# Shaping a nanobody against a DUF192 domain-containing protein

The target is a DUF192 domain-containing protein from Leeuwenhoekiella, and the sequence shown may be just one domain of it.

Target sequence: MLKKAFLLLTLVLSLISCKNKEAEPNEISQEEITFTQDGKLQIIKENQEKVFLNIEVAETEYETETGLMYRESMAQNRAMLFIFDDERPHNFYMKNTYIPLDLFFITKDKTIATIIENAKPMDETSLPSKVPVMYVLETNAGIAELWDIKEGDKVDWKLMR

The site combines an acidic helical stretch (E61, Y62, E63, E65, T66), strand residues D38, E56 and V57, and loop residues including I28, Q30, I33, M69 and Y70. The binder is a nanobody of 123 residues.

Starting design: QVQLQESGGGLVQAGDSLRLSCAASGRPVITYVLGWFRQAPGKEREFVAASFVGNYYADSVKGRFTISRNNAKNTVYLQMNSLKPEDTAVYYCVASPLRRKFSPSDPSDYKYWGQGTQVTVSS

Here is the predicted structure of the unmutated complex.
């Protein structure tokens, strides 16, 4: 019931309630990062169906290197859009990334050029764009399959800034 | 709560190297941005370097200073090579918990500050 009732039954455990050094929990905590919507994005399939996502944007060096690292989950209708300064080949990875992801590598003209599905959490193996790209979209794993998103599909977005 | 303790400062001659260390306590800092600022007499605090996933440097130290970290030891280091008299300052260790929007060069973005260690570079 209360620790005082437990004290009456087992005195050893009540002594631990005074937080001797052996009993002090080893707290590993980090503040959860919450989603902050920077915009809305649509994927426009060749058949003209549209897939809508609410996006966070990573633009600065800090933001693009951090990405979705250490996030525990992401809602199915959310994603992160990486915006780079110029079109070049990119190598992503899943270092420090707990959420399984689909990666969409997007050329300057906003066409999906490379799709990597089901990127494995914590896997530091290179995930290459294979061609020069200017944007990368990261979604929960399975979004490409669920919506039948293909290379050649278009992407468009509007930032809420 | 995080406490930061700098060490490794001292008096050296121009062209010498020096390595600063900063031990963090209170919490594991693996998800923290760790960094260094410095303040010379009569000047504002100046960004030197920061480390998280990537490393960030002030232009004045690029190529001469190297930041590194050891998360298992809760420690960040600043290797300072080719020191100049202009590097003379009190060097402060800084830390910020993980944030989505963060500017490594902005002192107001750092929550925790050490007491500082003096580095003096004589000609």
């Amino acid at each position: 019931m209360l620790k005082k009732a437990f004290l009456l039954l087992t005195l050893v455990l009540s002594l631990i309630s005074c937080k001797n050094k052996e009993a002090e929990p080893n707290e590993i905590s980090q503040e959860e990062i919450t989603f902050t919507q920077d915009g809305k994005l649509q994927i426009i399939k060749e058949n003209q169906e549209k897939v809508f996502l609410n996006i966070e944007v990573a633009e600065t060096e800090y933001e693009t290197e951090t990405g979705l690292m250490y996030r525990e989950s992401m809602a199915q209708n959310r994603a992160m859009l990486f915006i780079f300064d110029d079109e070049r080949p990119h190598n992503f990875y899943m270092k420090n990334t707990y959420i399984p992801l689909d990666l969409f590598f997007i050329t300057k003209d906003k066409t999906i050029a490379t799709i990597i599905e089901n990127a494995k959490p914590m896997d530091e193996t290179s995930l290459p764009s294979k061609v020069p790209v200017m944007y990368v979209l990261e979604t929960n794993a399975g979004i490409a399959e669920l919506w039948d998103i293909k290379e050649g599909d278009k992407v468009d977005w509007k930032l809420m800034r | 709560q995080v406490q930061l303790q700098e060490s490794g400062g001292g008096l050296v001659q121009a062209g010498d190297s020096l390595r600063l260390s900063c031990a963090a306590s209170g919490r594991p800092v693996i998800t923290y941005v760790l960094g260094w600022f410095r303040q010379a007499p009569g000047k504002e605090r100046e960004f030197v370097a920061a480390s998280f996933v990537g490393n960030y440097y002030a232009d004045s130290v690029k190529g001469r200073f190297t930041i590194s970290r050891n998360n298992a030891k809760n420690t960040v280091y600043l290797q300072m090579n080719s020191l100049k008299p202009e590097d003379t300052a009190v060097y402060y260790c800084v830390a910020s918990p993980l944030r989505r929007k963060f500017s490594p060069s902005d002192p107001s973005d750092y929550k925790y500050w050490g007491q500082g260690t003096q580095v003096t570079v004589s000609s």

Numbering runs sequentially along each chain, without an antibody numbering scheme. All structures and binding outcomes here come from computer prediction, not from experiment. Each variant carries a swap in the binder and is compared with the reference, the best design so far.

## 1. F102→W

Problem: Binder F102, in CDR3, rests against target Y62. Is the F102→W variant going to bind the target worse?

Solution: Yes, it is predicted to bind far worse, and the starting design remains the reference. The variant has no reliable placement on the target, so its contacts cannot be read. Tryptophan's double ring may be too bulky for the space beside Y62.

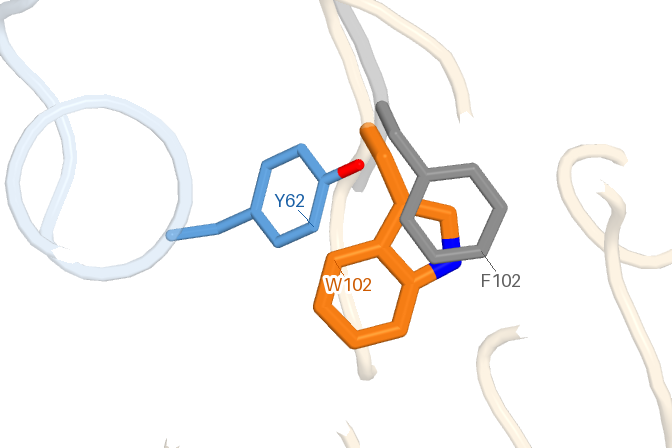
The F102→W swap beside target Y62, with the old side chain gray, the new one orange and target residues blue. Only one of the repeated predictions is pictured each time, with dashes for its possible hydrogen bonds; the discussion ignores those that don't recur across predictions.

## 2. K101→S

Problem: Binder K101, in CDR3, forms salt bridges with target D38 and E63, lies against E63 and hydrogen-bonds to the V57 backbone. Does K101→S improve complementarity at the interface?

Solution: No, predicted binding worsens sharply, and lysine stays. How this variant would sit is uncertain. Serine is short and uncharged, so it probably cannot replace lysine among these acidic groups.

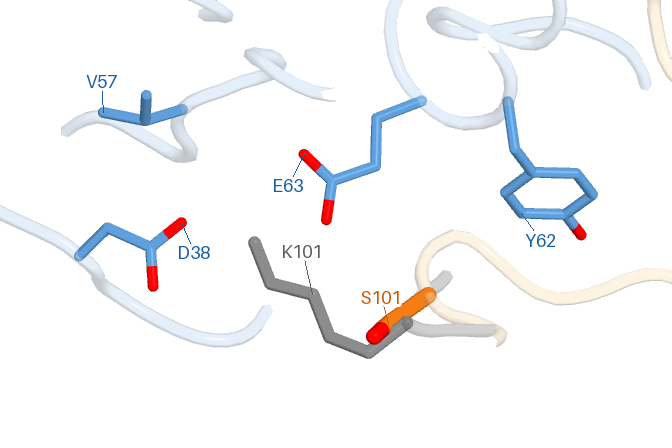
The K101→S variant laid onto the earlier design's pose, with target D38, V57, Y62 and E63.

## 3. F102→L

Problem: Binder F102 lies against target Y62. How does F102→L alter the interaction with the target?

Solution: The predicted interaction is enhanced, and this variant becomes the reference. Leucine keeps the Y62 contact, and binder V33 now reaches that tyrosine too. Given the tryptophan result, a smaller hydrophobic side chain seems to let the binder settle more closely around Y62.

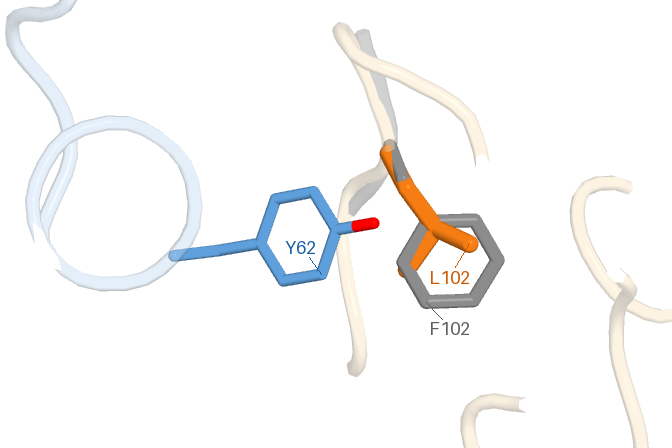
The F102→L swap next to target Y62.

## 4. L98→R

Problem: Binder L98, in CDR3, touches target I33 and Y70. Should L98→R be considered a downgrade from the reference?

Solution: Yes, a predicted downgrade, so leucine stays. Arginine still touches I33 but loses Y70. A charged side chain probably suits this hydrophobic patch poorly, even with acidic residues elsewhere in the site.

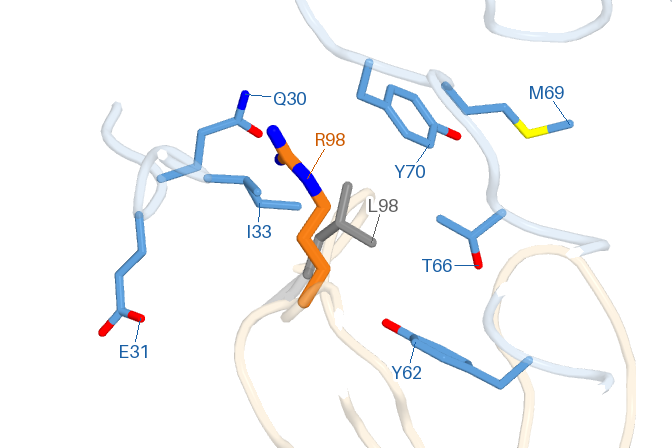
The L98→R swap amid target residues including I33, Y62 and Y70.

## 5. R99→I

Problem: Binder R99, in CDR3, hydrogen-bonds to target Y62 through its own backbone. Is R99→I favourable or unfavourable for binding?

Solution: Neither; it looks neutral in the prediction, and the reference keeps arginine. Isoleucine makes the same backbone bond, which suggests that the positive charge contributes little here.

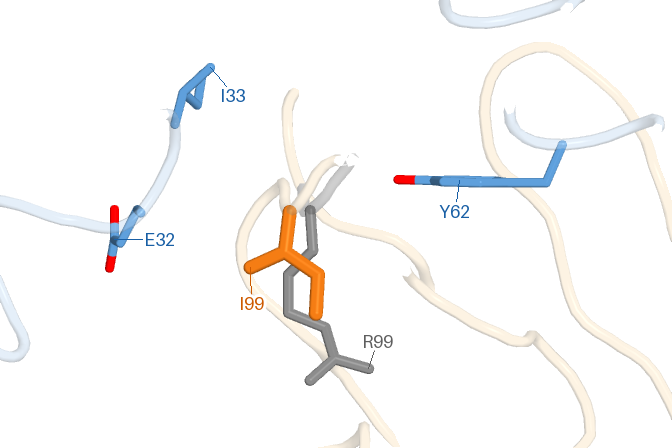
The R99→I swap with target E32, I33 and Y62.

## 6. Y56→D

Problem: Binder Y56, in CDR2, lies against target E61 and Y62 and hydrogen-bonds to E65. Is the Y56→D variant going to bind worse?

Solution: Yes, far worse by prediction, and it is set aside. Aspartate makes no lasting contact with the target. Binder F52 trades target T66 and Y70 for E65, binder L98 gains Y62 and T66, and binder R100 loses its bond to the target's T36 backbone. Removing the ring and placing a negative charge near glutamates probably both hurt.

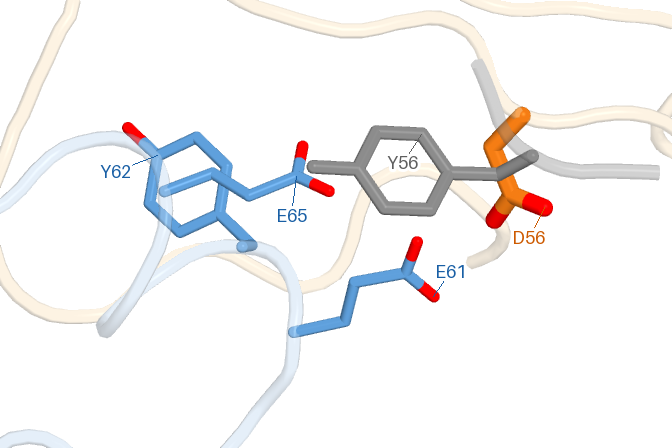
The Y56→D swap facing target E61, Y62 and E65.

## 7. Y56→L

Problem: Binder Y56 still covers target E61 and Y62 and bonds to E65. Does Y56→L improve complementarity?

Solution: No, modelled binding worsens, and tyrosine stays. Leucine only grazes E61. Binder F52 again exchanges target T66 and Y70 for E65, while binder L98 gains Y62 and loses I33. Hydrophobic character alone seems a poor substitute for tyrosine's reach and flat ring.

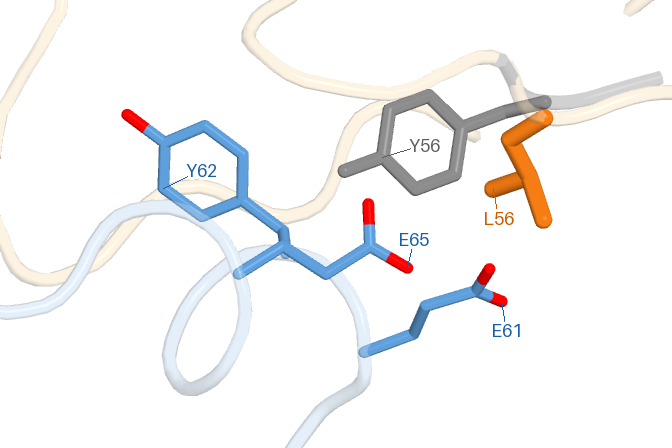
The Y56→L swap with target E61, Y62 and E65.

## 8. T31→N

Problem: Binder T31, in CDR1, sits against target Y70. How does T31→N alter the interaction?

Solution: The predicted interaction is diminished, so the reference stands. Asparagine keeps the Y70 contact, and binder L98 gains one with target T66, so the contacts do not explain the decline. A polar amide may be a poorer partner for the aromatic ring.

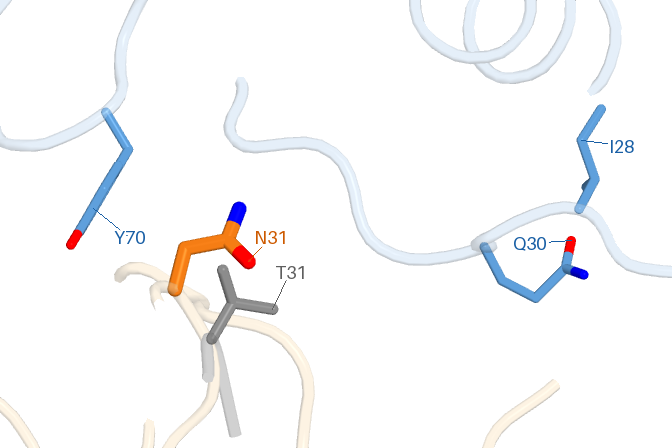
The T31→N swap near target I28, Q30 and Y70.

## 9. G54→V

Problem: Binder G54, in CDR2, makes a backbone hydrogen bond to target E65. Should G54→V be considered a downgrade?

Solution: No, a predicted upgrade, and the new reference carries both L102 and V54. Valine presses against E65, while the hydrogen bonds to that glutamate from binder positions 54 and 56 disappear. A compact side chain plausibly fills space that glycine leaves empty, outweighing the lost bonds.

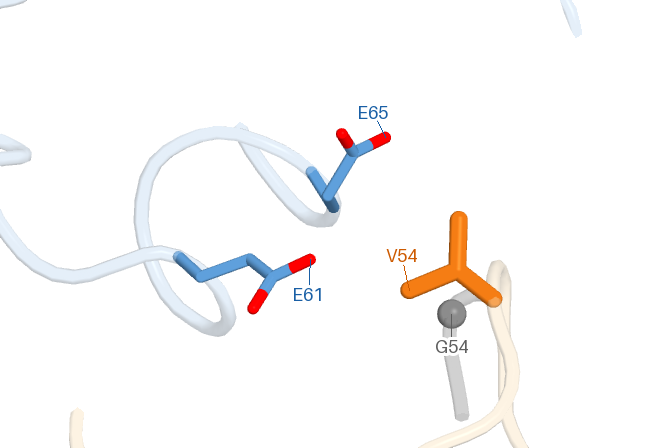
The G54→V swap beside target E61 and E65.

## 10. L98→R with V54 in place

Problem: In the new reference, binder L98 still touches target I33 and Y70. Is L98→R favourable or unfavourable in this setting?

Solution: Strongly unfavourable in the prediction, and leucine is retained. Arginine now touches both residues and hydrogen-bonds to the backbone of target E31, but binder V33 loses target Y62. Since the swap fares poorly with or without the Y70 contact, the likelier problem is a long, charged group in a hydrophobic spot.

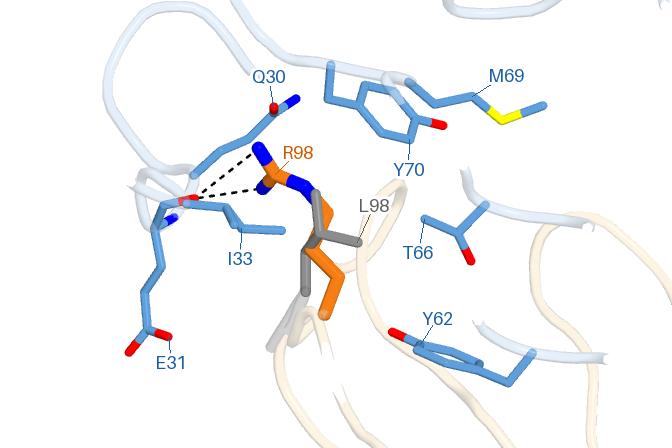
The L98→R swap among target residues including E31, I33 and Y70.

## 11. V54→R

Problem: Binder V54 leans on target E65. Is the V54→R variant going to bind worse?

Solution: Yes, it is expected to bind much worse, so valine stays. Arginine touches target E61 and E65 and forms a salt bridge with E61, but the binder shifts and its P104 loses target Y62. Accommodating the long side chain apparently costs more than the charge pairing returns.

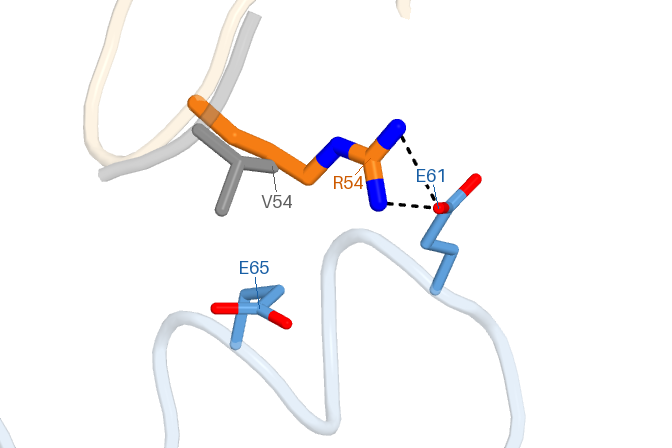
The V54→R swap facing target E61 and E65.

## 12. V54→L

Problem: Binder V54 contacts the target at E65. Does V54→L improve complementarity?

Solution: No, computed binding worsens, and the reference is unchanged. Leucine reaches target E61 as well as E65, yet the wider contact brings no benefit. Together with glycine and arginine, this suggests that valine is about the size the position accommodates.

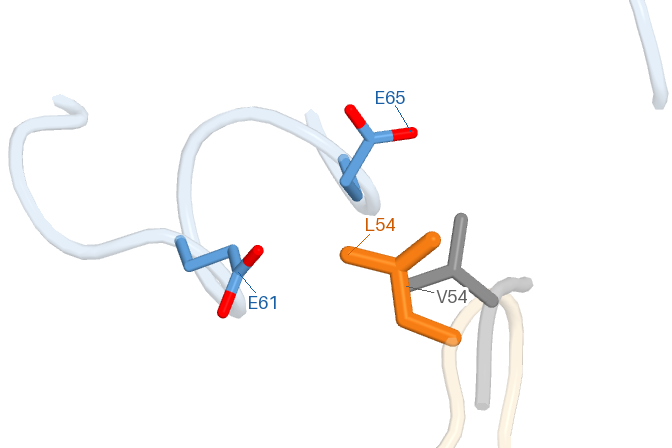
The V54→L swap alongside target E61 and E65.

## 13. R99→F

Problem: Binder R99 meets target Y62 through a backbone hydrogen bond. How does R99→F alter the interaction?

Solution: The predicted interaction is greatly diminished, and arginine stays. The backbone bond survives, so the contacts leave the drop unexplained. Isoleucine is tolerated in the earlier reference, which points to the rigid ring, more than the lost charge, as a possible cause.

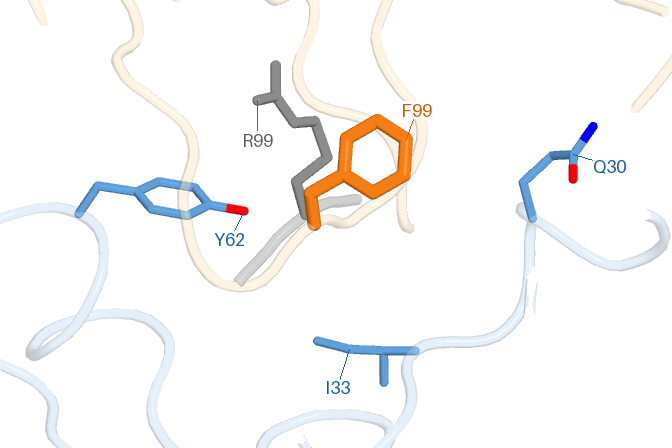
The R99→F swap with target Q30, I33 and Y62.

## 14. F52→S

Problem: Binder F52, in CDR2, lies among target Y62, T66 and Y70. Should F52→S be considered a downgrade?

Solution: Yes, the prediction marks it down, and phenylalanine is kept. Serine merely brushes Y62. Binder R27 gains contact with target I28, and binder L98 with T66, but these apparently cannot replace a ring spanning the gap between the target's tyrosines.

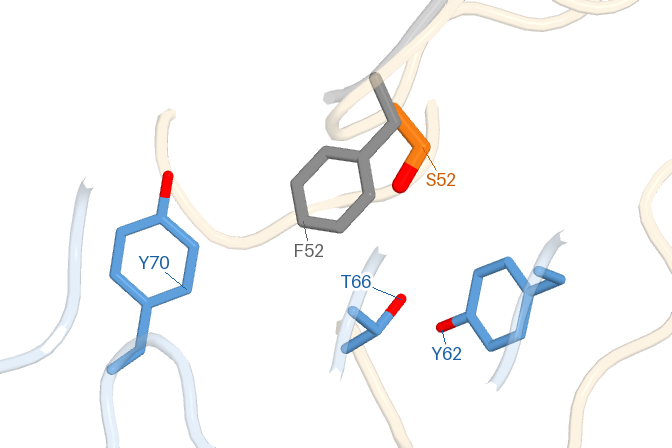
The F52→S swap among target Y62, T66 and Y70.

## 15. L102→Q

Problem: Binder L102 rests against target Y62. Is L102→Q favourable or unfavourable?

Solution: Unfavourable, as modelled, so leucine stays. Glutamine keeps the contact and adds a hydrogen bond to Y62. Target E31 also gains a salt bridge with binder R27 and a hydrogen bond with binder Y32. Burying a polar amide may cost more than these bonds repay, consistent with a preference for a medium-sized hydrophobic residue.

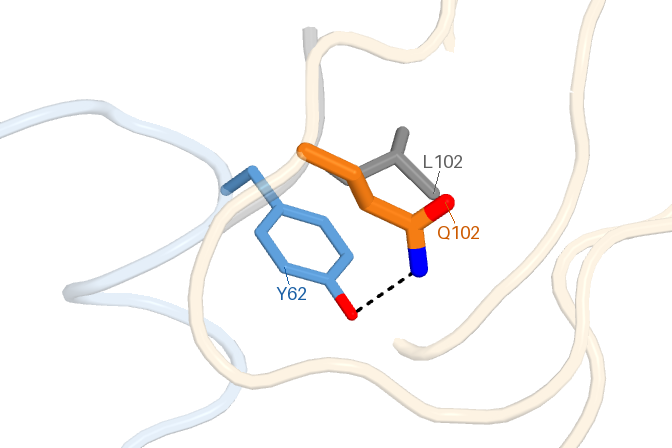
The L102→Q swap against target Y62.

## 16. Y56→N

Problem: Binder Y56 lies against target E61 and Y62, now without its bond to E65. Is the Y56→N variant going to bind worse?

Solution: Yes, predicted binding is far worse, and tyrosine remains. Asparagine makes only faint contact with E61, which binder V54 now touches. Because asparagine is neutral, charge repulsion cannot be the whole story at this position. The missing ring is common to all three swaps.

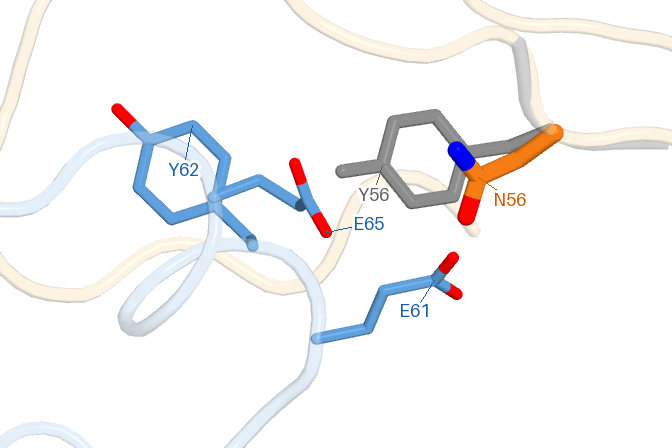
The Y56→N swap near target E61, Y62 and E65.

## 17. T31→P

Problem: In the current reference, binder T31 touches target Q30 and Y70 and hydrogen-bonds to Q30. Does T31→P improve complementarity?

Solution: Yes, predicted binding improves, and this variant becomes the reference. Proline keeps Y70 and gives up Q30. The neighbouring binder I30 now bonds to target Q30 through its backbone and also touches Y70, while binder V33 loses target Y62. Unlike asparagine, proline offers a nonpolar ring and restricts the backbone, which may hold CDR1 in a suitable shape.

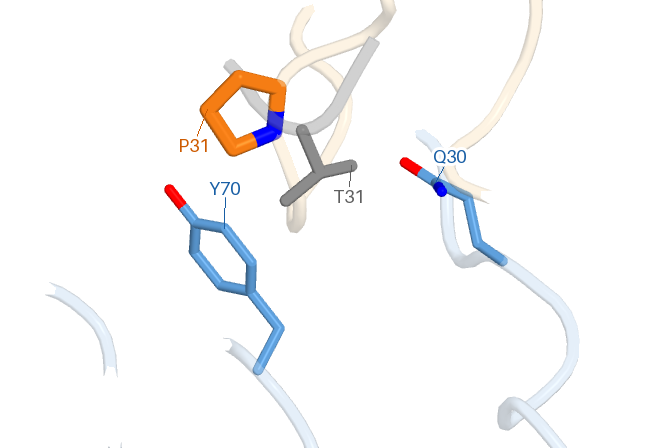
The T31→P swap with target Q30 and Y70.

## The resulting design

The best design overall carries T31→P + G54→V + F102→L. It is predicted to bind far better than the starting design, and its modelled interface is a confident one.

Final sequence: QVQLQESGGGLVQAGDSLRLSCAASGRPVIPYVLGWFRQAPGKEREFVAASFVVNYYADSVKGRFTISRNNAKNTVYLQMNSLKPEDTAVYYCVASPLRRKLSPSDPSDYKYWGQGTQVTVSS

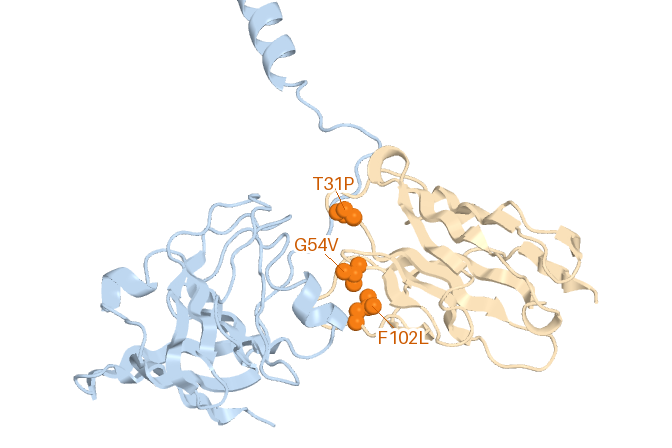
The whole final complex, with the target pale blue, the binder pale orange and the side chains that differ from the start as orange spheres.

## What this target wants from a binder

The predictions favor close, largely nonpolar contact around target Y62 and Y70. Binder F52 spans both, with Y56, L102 and P104 against Y62, and I30, P31 and L98 against Y70. Among the residues tried, the preferences are aromatic rings at binder positions 52 and 56, leucine at 98 and 102, and proline at 31. Beside target E65, compact valine does best at 54.

Positive charge appears most useful where CDR3 meets the acidic cluster. In the final model, binder K101 pairs with target E63, and binder R100 with D38 and E56, although R100 is untested and also lies near the like-charged target R71. Binder R99 seems to work mainly through its backbone, as do R27 and V29 along the target loop around I28.

The predictions argue against smaller side chains at binder positions 52 and 56, serine at 101, arginine at 98, and polar amides at 31 and 102. They also disfavor leucine or arginine at 54, phenylalanine at 99 and tryptophan at 102. An added hydrogen bond or salt bridge is no guarantee of better predicted binding on this surface, where size and shape appear to count for more.